The target is a DUF488 family protein from an unclassified Staphylococcus.

Target sequence: MTIKIERIYDKQPSSGLRILVDRVWPRGVAKKDAQLDHWLKEVGPTKKLRQWFDHDPEKFESFKEKYIAELQNNASQHESYQQLADIAADTDKKIILLYAAKDTTYNHAIILRDCLEKGTIKTQ

Starting nanobody, numbered sequentially rather than by an antibody scheme: QVQLQESGGGLVQAGGSLRLSCAASERTIRHYPMGWFRQAPGREREFLAQISAAGGSTYYAESVKDRTTISRDNAKNTVYLEMNNLNADDTGIYFCAASIYDTLFVAEDITYWGQGTQVTVSS

Predicted structure:
């Protein structure tokens, strides 16, 4: 399984199975232009966690631990993560995890790829 | 490409029940939210119900929520609609729908439409 992470605003979109993993629709993107295969908004971090993190790189390791705990314990987030894992198992295509945040290093999509590759979150 | 085919339509007595099935050609349909719309003659398609890809969340139009159930069986690639206490206003063509958007379905955002099945409610 090959997983790439890409900003939805990138000028040269990659081909593959395009999955938006943000809870909130990206500002300034028309649905017809997004070329999505899936939008898994419930897999994103909760509003409270996003507000606490506030894109602060010094908080990222704590954010990662809290986000993984949400994915394990929050029913709707866990169900959405299970769906993401199932999609990745069901396709031969490259998986493109799309996100809107400007920070290409300290974001939740990086955490999701790592969890999928390592099997950190138990799935069926 | 995913193809959707409805079945279970036909003539139904007023006060009776509607039980529709929607079979998908591809098992990848289990990764999409699914729903049902209907269209009465001369009217636009009306949203009825939707269900999340995993089946854990459902959402119903207010006009039918007290008598309608949507369900899915991802092992069979099938989505179901059950509606009770039918009346003449329920006559129309019923469409299965799949969307990539996990928000309230609007007809403009539907990715795959079924071919439709006629339901006619007689008194």
């Amino acid at each position: 399984m090959t997983i790439k992470i890409e900003r939805i605003y990138d000028k040269q979109p990659s081909s593959g199975l395009r999955i938006l993993v943000d809870r909130v629709w990206p500002r300034g993107v028309a649905k017809k232009d997004a070329q999505l295969d899936h939008w898994l908004k419930e897999v994103g971090p909760t509003k409270k966690l996003r507000q606490w993190f506030d894109h602060d790189p010094e908080k990222f390791e704590s954010f990662k631990e809290k986000y993984i705990a949400e994915l394990q314990n929050n029913a709707s987030q866990h169900e959405s993560y299970q769906q993401l894992a199932d999609i990745a198992a069901d396709t031969d295509k490259k998986i493109i995890l799309l996100y809107a945040a400007k920070d290409t290093t300290y974001n939740h999509a990086i955490i999701l790829r790592d969890c999928l590759e390592k099997g950190t979150i138990k799935t069926q | 490409q995913v193809q959707l085919q409805e079945s279970g339509g036909g003539l139904v007595q007023a006060g009776g029940s509607l039980r529709l099935s929607c079979a998908a050609s591809e098992r990848t349909i289990r990764h999409y939210p699914m729903g049902w719309f209907r269209q009465a003659p001369g009217r636009e398609r009306e949203f009825l119900a939707q269900i999340s890809a995993a089946g854990g969340s459902t959402y119903y139009a207010e006009s039918v929520k007290d008598r309608t159930t949507i369900s899915r069986d991802n092992a069979k690639n099938t989505v179901y609609l059950e509606m009770n206490n039918l009346n003449a206003d329920d006559t129309g063509i019923y469409f299965c729908a799949a969307s990539i958007y996990d928000t309230l379905f609007v007809a403009e955002d539907i990715t795959y439409w079924g071919q439709g099945t006629q339901v006619t409610v007689s008194s």

Every structure here is computed, and every statement about binding comes from a prediction rather than a measurement.

The R30K/H31Y/Y101L form of the binder is predicted to grip the target far less tightly than the starting design, which remains our baseline. In that design, the binder's R30 forms a salt bridge with the target's D90. Its neighbor in CDR1, H31, hydrogen bonds to D90, rests against the target's D86 and I87, and reaches Q83 through its backbone. In CDR3, Y101 lies against the target's W25, K31 and W39. The mutant yields no reliable docked structure, so we cannot say which replacement does the damage.

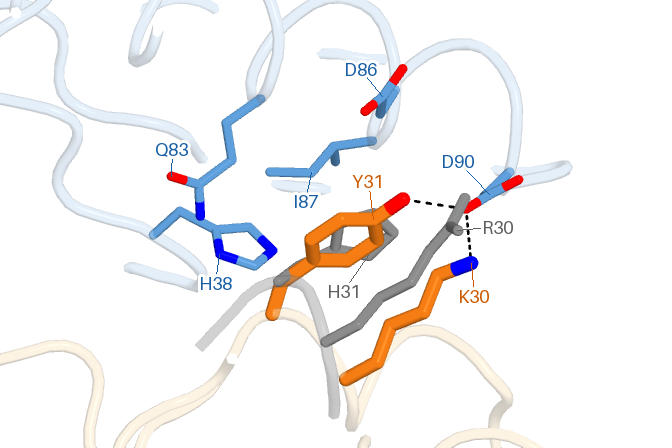
Binder replacements H31Y and R30K near target H38, Q83, D86, I87 and D90, with old side chains in gray, new ones in orange and target residues in blue. Only one of the repeated predictions is pictured each time, with dashes for its possible hydrogen bonds; some don't hold up in repeat predictions, and the text doesn't count them.

Next we try I100L, and modelled binding drops sharply. The binder's I100, in CDR3, sits against the target's L36 and D37 while its backbone hydrogen bonds to the backbone of W39. With leucine, the binder cannot be placed with any certainty. The two side chains are the same size and differ in where they branch, which suggests that this spot is sensitive to shape.

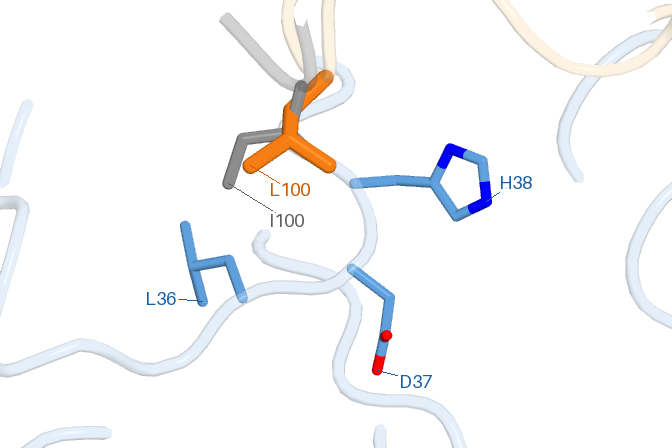
Binder replacement I100L beside target L36, D37 and H38.

The S52G/Y101N/D109G mutant is expected to associate about as readily as the baseline, and we do not keep it. Position 52, in CDR2, only grazes the target's E79 either way. Asparagine at 101 keeps the contact with the target's W39 but gives up W25 and K31, and glycine at 109 removes a salt bridge to K31. Other links to E79 fade too. In exchange, the binder's D102 pairs its backbone with W39 and leans on L40, and its Y32 hydrogen bonds to the backbone of D37. The gains may simply offset the losses.

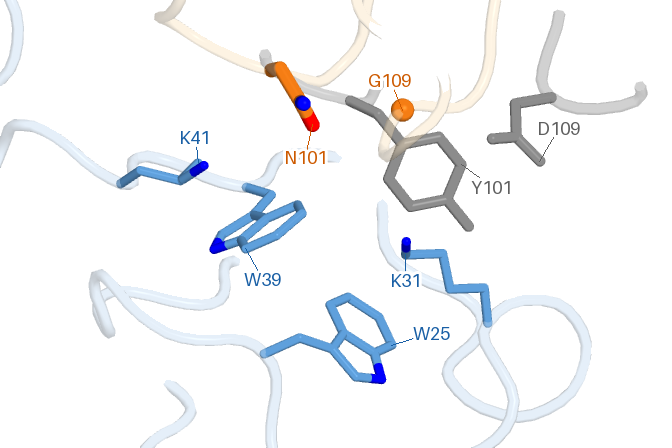
Binder replacements Y101N and D109G with target W25, K31, W39 and K41.

The Y32F/I100V/D102E mutant is predicted to bind much worse. In the baseline, the binder's Y32 rests on the target's H38, I100 lies by L36 and D37, and D102 just skims W39, K41 and E42. Each replacement looks mild, removing a hydroxyl or changing a side chain by one carbon. Together they leave no credible complex, and this mutant alone cannot separate their effects.

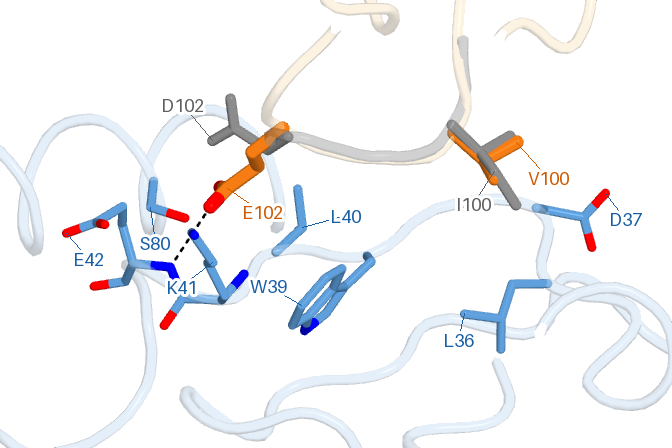
Binder replacements I100V and D102E among target L36, D37, W39, L40, K41, E42 and S80.

The Y32F form, with nothing else changed, has a far weaker computed grip. Again there is no dependable structure, so this replacement could be enough to account for the previous result. Phenylalanine retains the ring that meets the target's H38 and lacks only the hydroxyl. We infer that the hydroxyl matters, although the baseline's contacts do not show why.

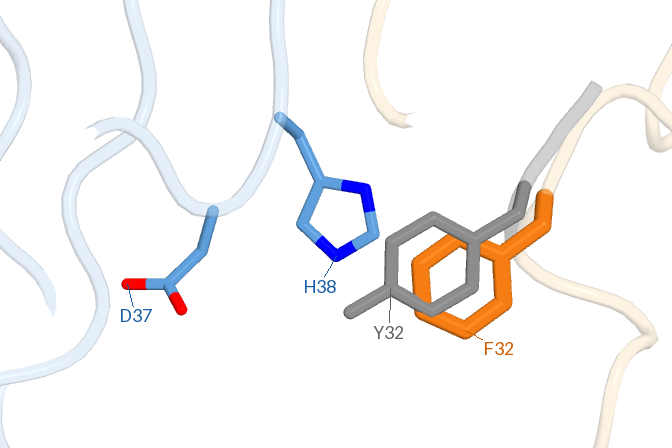
Binder replacement Y32F next to target D37 and H38.

When we try R30D, predicted binding falls. The salt bridge between the binder's arginine and the target's D90 gives way to an aspartate close to another aspartate, and repulsion is the likely cost. The binder also loses the contacts of H31 with D86, A54 with E79 and Y101 with W25. Its D102 picks up the target's W39, L40 and K41, evidently without making up the difference.

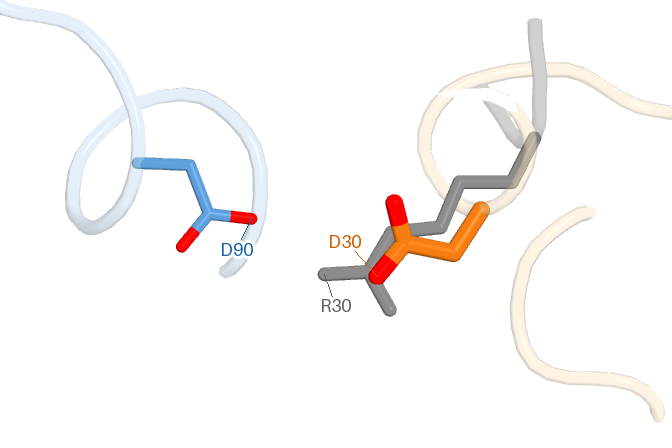
Binder replacement R30D facing target D90.

The R30T/Y32S/G56N mutant is modelled as associating far less readily. It takes away the charge that pairs with the target's D90 and the ring that rests on H38. It also adds a side chain to the CDR2 glycine whose backbone bonds to the target's E79. No trustworthy pose emerges. The result fits what we have seen at binder positions 30 and 32, but does not isolate either.

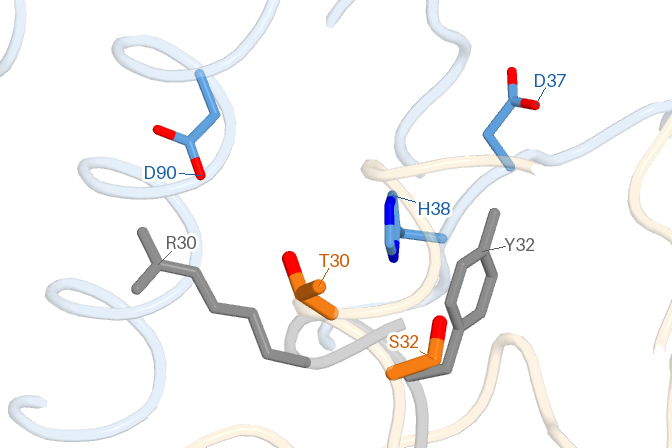
Binder replacements Y32S and R30T with target D37, H38 and D90.

The H31D mutant is expected to bind much worse, and it too has no settled position on the target. The binder's histidine lies along a helix, touching the target's D86 and I87 and hydrogen bonding to D90. Aspartate would remove that ring and bring a negative charge between acidic neighbors, which plausibly explains the loss.

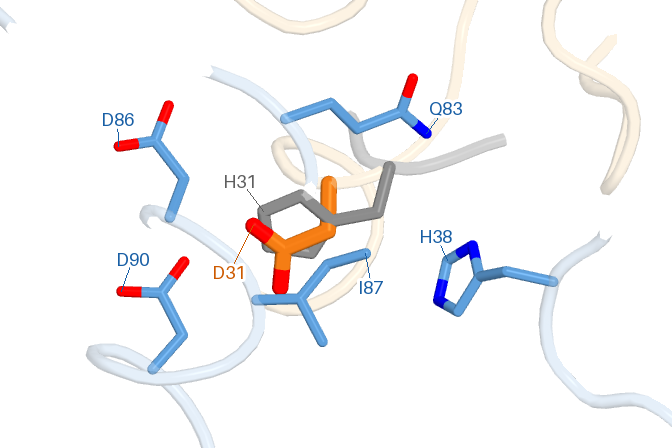
Binder replacement H31D near target H38, Q83, D86, I87 and D90.

The I100V form is predicted to grip just about as tightly as the baseline, so the starting design stays. Valine keeps the backbone bond to the target's W39 and the contact with D37, but no longer reaches L36. Farther off, the binder's G56 lets go of E79. Apparently the extra carbon of isoleucine is dispensable.

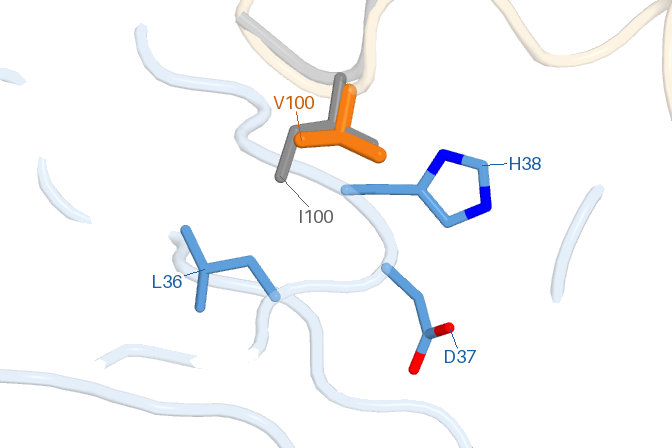
Binder replacement I100V against target L36, D37 and H38.

We try I100A, and computed binding rises, making this mutant the new baseline. Alanine gives up the packing against the target's L36 and D37 yet preserves the backbone bond to W39. The binder's D102 now bonds to the backbones of W39 and K41 and rests on L40, while Y101 loses W25. A smaller side chain may let CDR3 settle more easily along the target's main chain. Those D102 contacts also appear with R30D, though, so they cannot guarantee a gain by themselves.

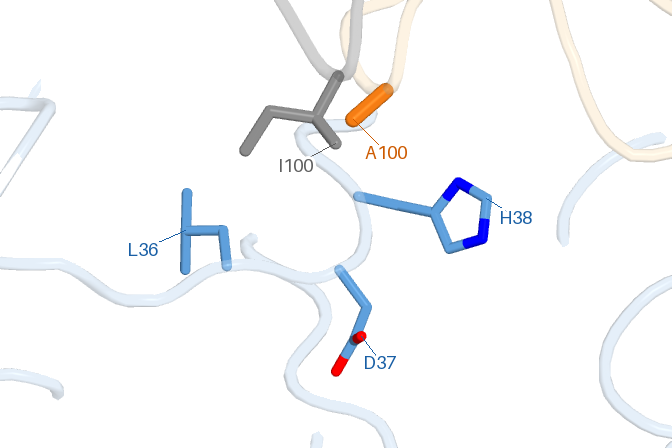
Binder replacement I100A alongside target L36, D37 and H38.

Built on I100A, the E26Q/Y101F/T103E mutant is predicted to associate more readily, and all its replacements pass into the baseline. Binder position 26 has no stable contact before or after. At 101, tyrosine touches the target's K31 and W39, whereas phenylalanine adds W25 and L36, a largely hydrophobic setting that should suit a plain aromatic ring. At 103, glutamate trades threonine's contacts with W39 and K41 for a salt bridge to the target's K31.

The whole binder also shifts. Its R27 now lies on the target's L17 and pairs with D37, the backbone of H31 switches from Q83 to H38, and CDR2 loses contacts with E79 and Q83. Both CDR3 replacements make chemical sense, but neither can be credited separately.

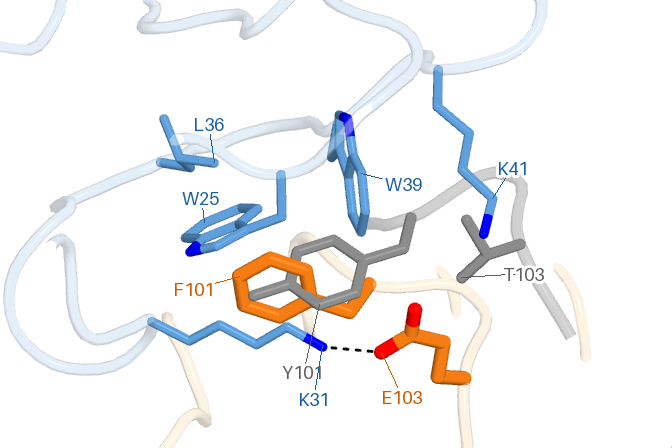
Binder replacements Y101F and T103E with target W25, K31, L36, W39 and K41.

The R27M/A100L/E108L mutant is modelled as binding far worse, with no convincing complex. Methionine cannot reproduce the salt bridge from the binder's R27 to the target's D37, while E108 is only on the fringe of the target's K32. In the shifted baseline, A100 nestles against the target's L36, D37 and H38. Leucine there is a reasonable suspect, given I100L, although the other replacements may contribute.

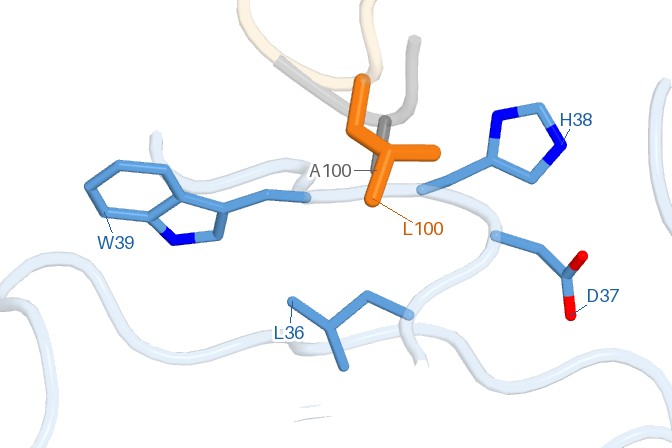
Binder replacement A100L near target L36, D37, H38 and W39.

The A100I/F101Y/E103G form has a weaker predicted grip. Isoleucine keeps the backbone bond to the target's W39 but loses alanine's contact with H38. Tyrosine leaves the target's W25, K31 and L36 and lies on W39 and K41, and glycine removes the salt bridge to K31. The binder moves, recovering its earlier contacts with E79 and Q83 as R27 leaves L17 and D37. This supports the baseline's CDR3 residues as a set, without ranking them.

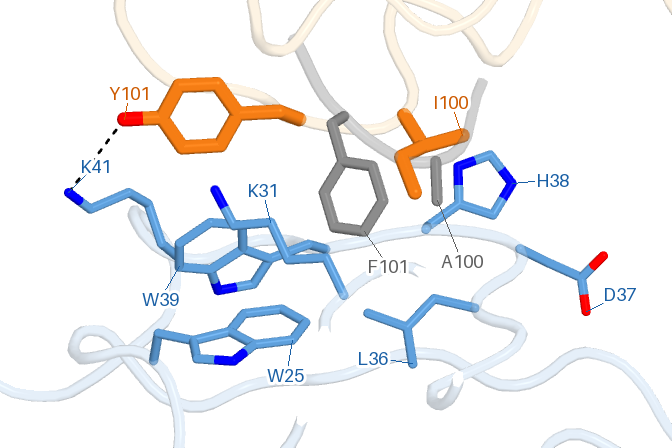
Binder replacements A100I and F101Y among target W25, K31, L36, D37, H38, W39 and K41.

We try A100K, and expected binding drops steeply. Lysine still bonds to the target's W39 through its backbone, touches D37 and adds a hydrogen bond to the backbone of L36, but it forms no salt bridge with D37. Meanwhile the binder's R27 and Y32 lose their bonds to that aspartate, and the older E79 and Q83 contacts return. The long side chain probably disturbs the close fit that alanine allows.

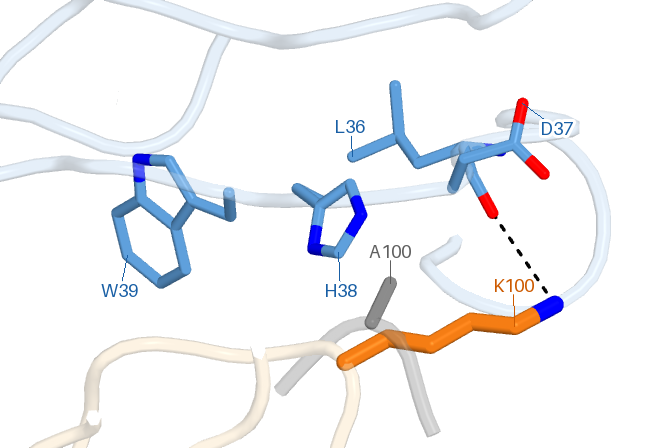
Binder replacement A100K beside target L36, D37, H38 and W39.

On this baseline, the H31D mutant is predicted to associate far less readily. The binder's histidine still lies on the target's D86, I87 and D90, now with its backbone bonded to H38, and aspartate again leaves no reliable pose. Seeing this in both backgrounds strengthens the inference that the acidic helix disfavors a negative partner.

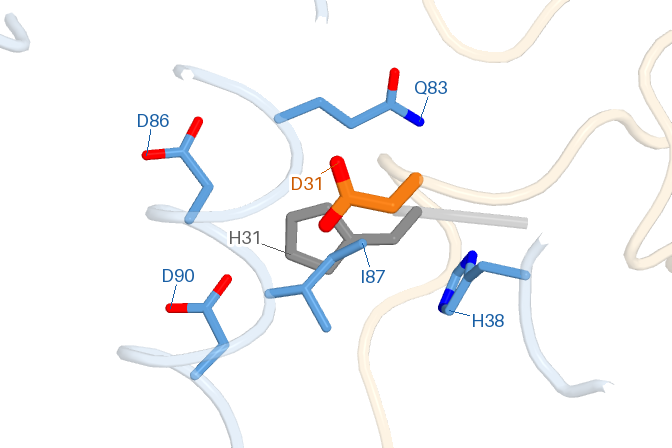
Binder replacement H31D with target H38, Q83, D86, I87 and D90.

The S99F mutant is computed to bind much worse. Serine and phenylalanine at this CDR3 position both merely brush the target's D37, so direct contacts explain little. Around them, the binder's L104 and Y112 gain packing on the target's K31 and D37, but A100 loses D37, F101 loses W25, and H31 loses its backbone bond to H38. The bulky ring may be reshaping the binding loops.

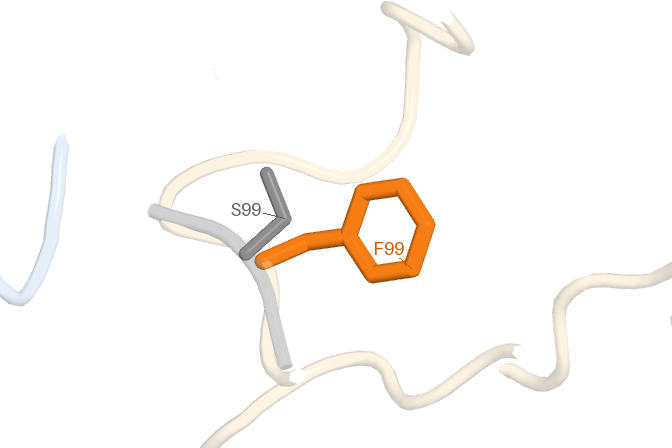
Binder replacement S99F, with no target residue close enough to be drawn.

The Y32F form of the current baseline is predicted to grip less tightly. This time we have a structure to read. The binder's tyrosine hydrogen bonds to the target's D37 and rests on both D37 and H38, whereas phenylalanine keeps only H38. The penalty is milder than in the starting design, and again points to the hydroxyl.

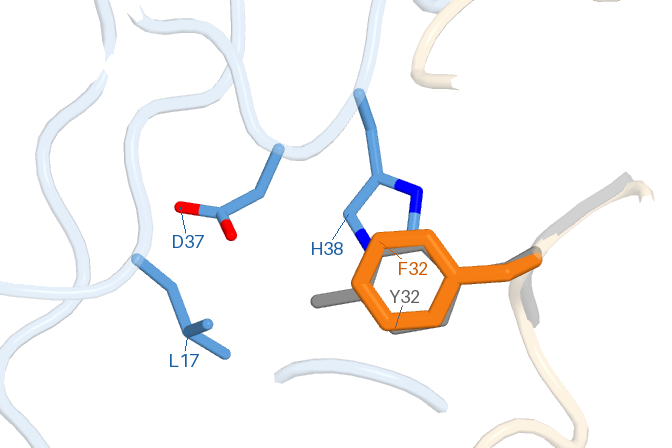
Binder replacement Y32F near target L17, D37 and H38.

We try R30K/H31Y/E108P, and modelled binding falls a long way. Lysine retains the salt bridge to the target's D90, and tyrosine still touches D86 and I87 and bonds to D90. Proline, like glutamate, is at the edge of the target's K32. What disappears is the backbone bond from binder position 31 to H38, along with the bond from the binder's T111 to the backbone of L36. These modest changes do not fully explain so large a drop, and no single replacement can be blamed.

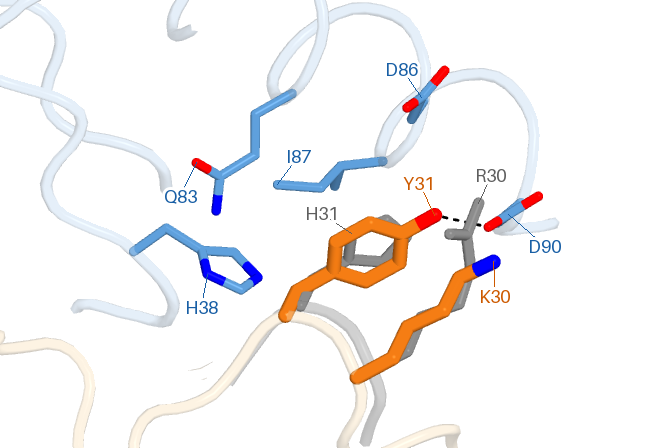
Binder replacements H31Y and R30K facing target H38, Q83, D86, I87 and D90.

The best design overall is therefore the starting nanobody with E26Q/I100A/Y101F/T103E. It is predicted to bind far better than the start, with moderate confidence in the modelled interface.

Final sequence: QVQLQESGGGLVQAGGSLRLSCAASQRTIRHYPMGWFRQAPGREREFLAQISAAGGSTYYAESVKDRTTISRDNAKNTVYLEMNNLNADDTGIYFCAASAFDELFVAEDITYWGQGTQVTVSS

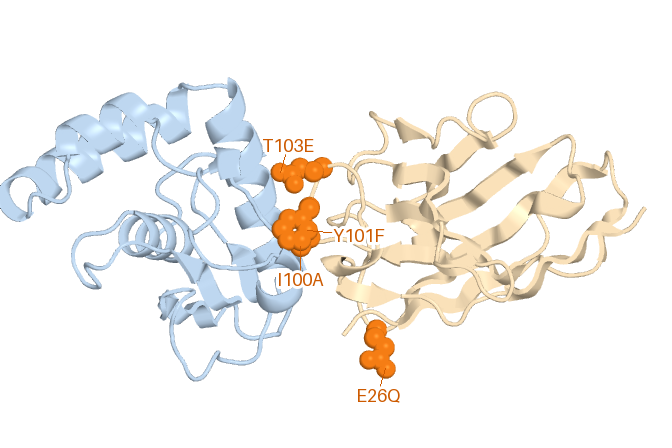
The whole final complex, with the target in pale blue, the binder in pale orange and the side chains at E26Q/I100A/Y101F/T103E as orange spheres.

So what does this target want? Along its loop from L36 to W39, the predictions favor a small residue at binder position 100, with alanine the best of those tried, and a backbone free to pair with W39. They also favor tyrosine at binder position 32, where the ring meets the target's H38 and the hydroxyl reaches D37. That aspartate is served by the binder's R27 and Y112 as well. At the acidic helix carrying D86 and D90, they favor keeping the binder's arginine at 30 and histidine at 31. Around the target's W25, K31 and W39, they favor phenylalanine at 101 and glutamate at 103, though the gain comes from those replacements made together with E26Q.

The things to avoid, by these same predictions, are a negative charge at binder position 30 or 31, loss of the hydroxyl at 32, leucine or lysine at 100, and a bulky ring at 99.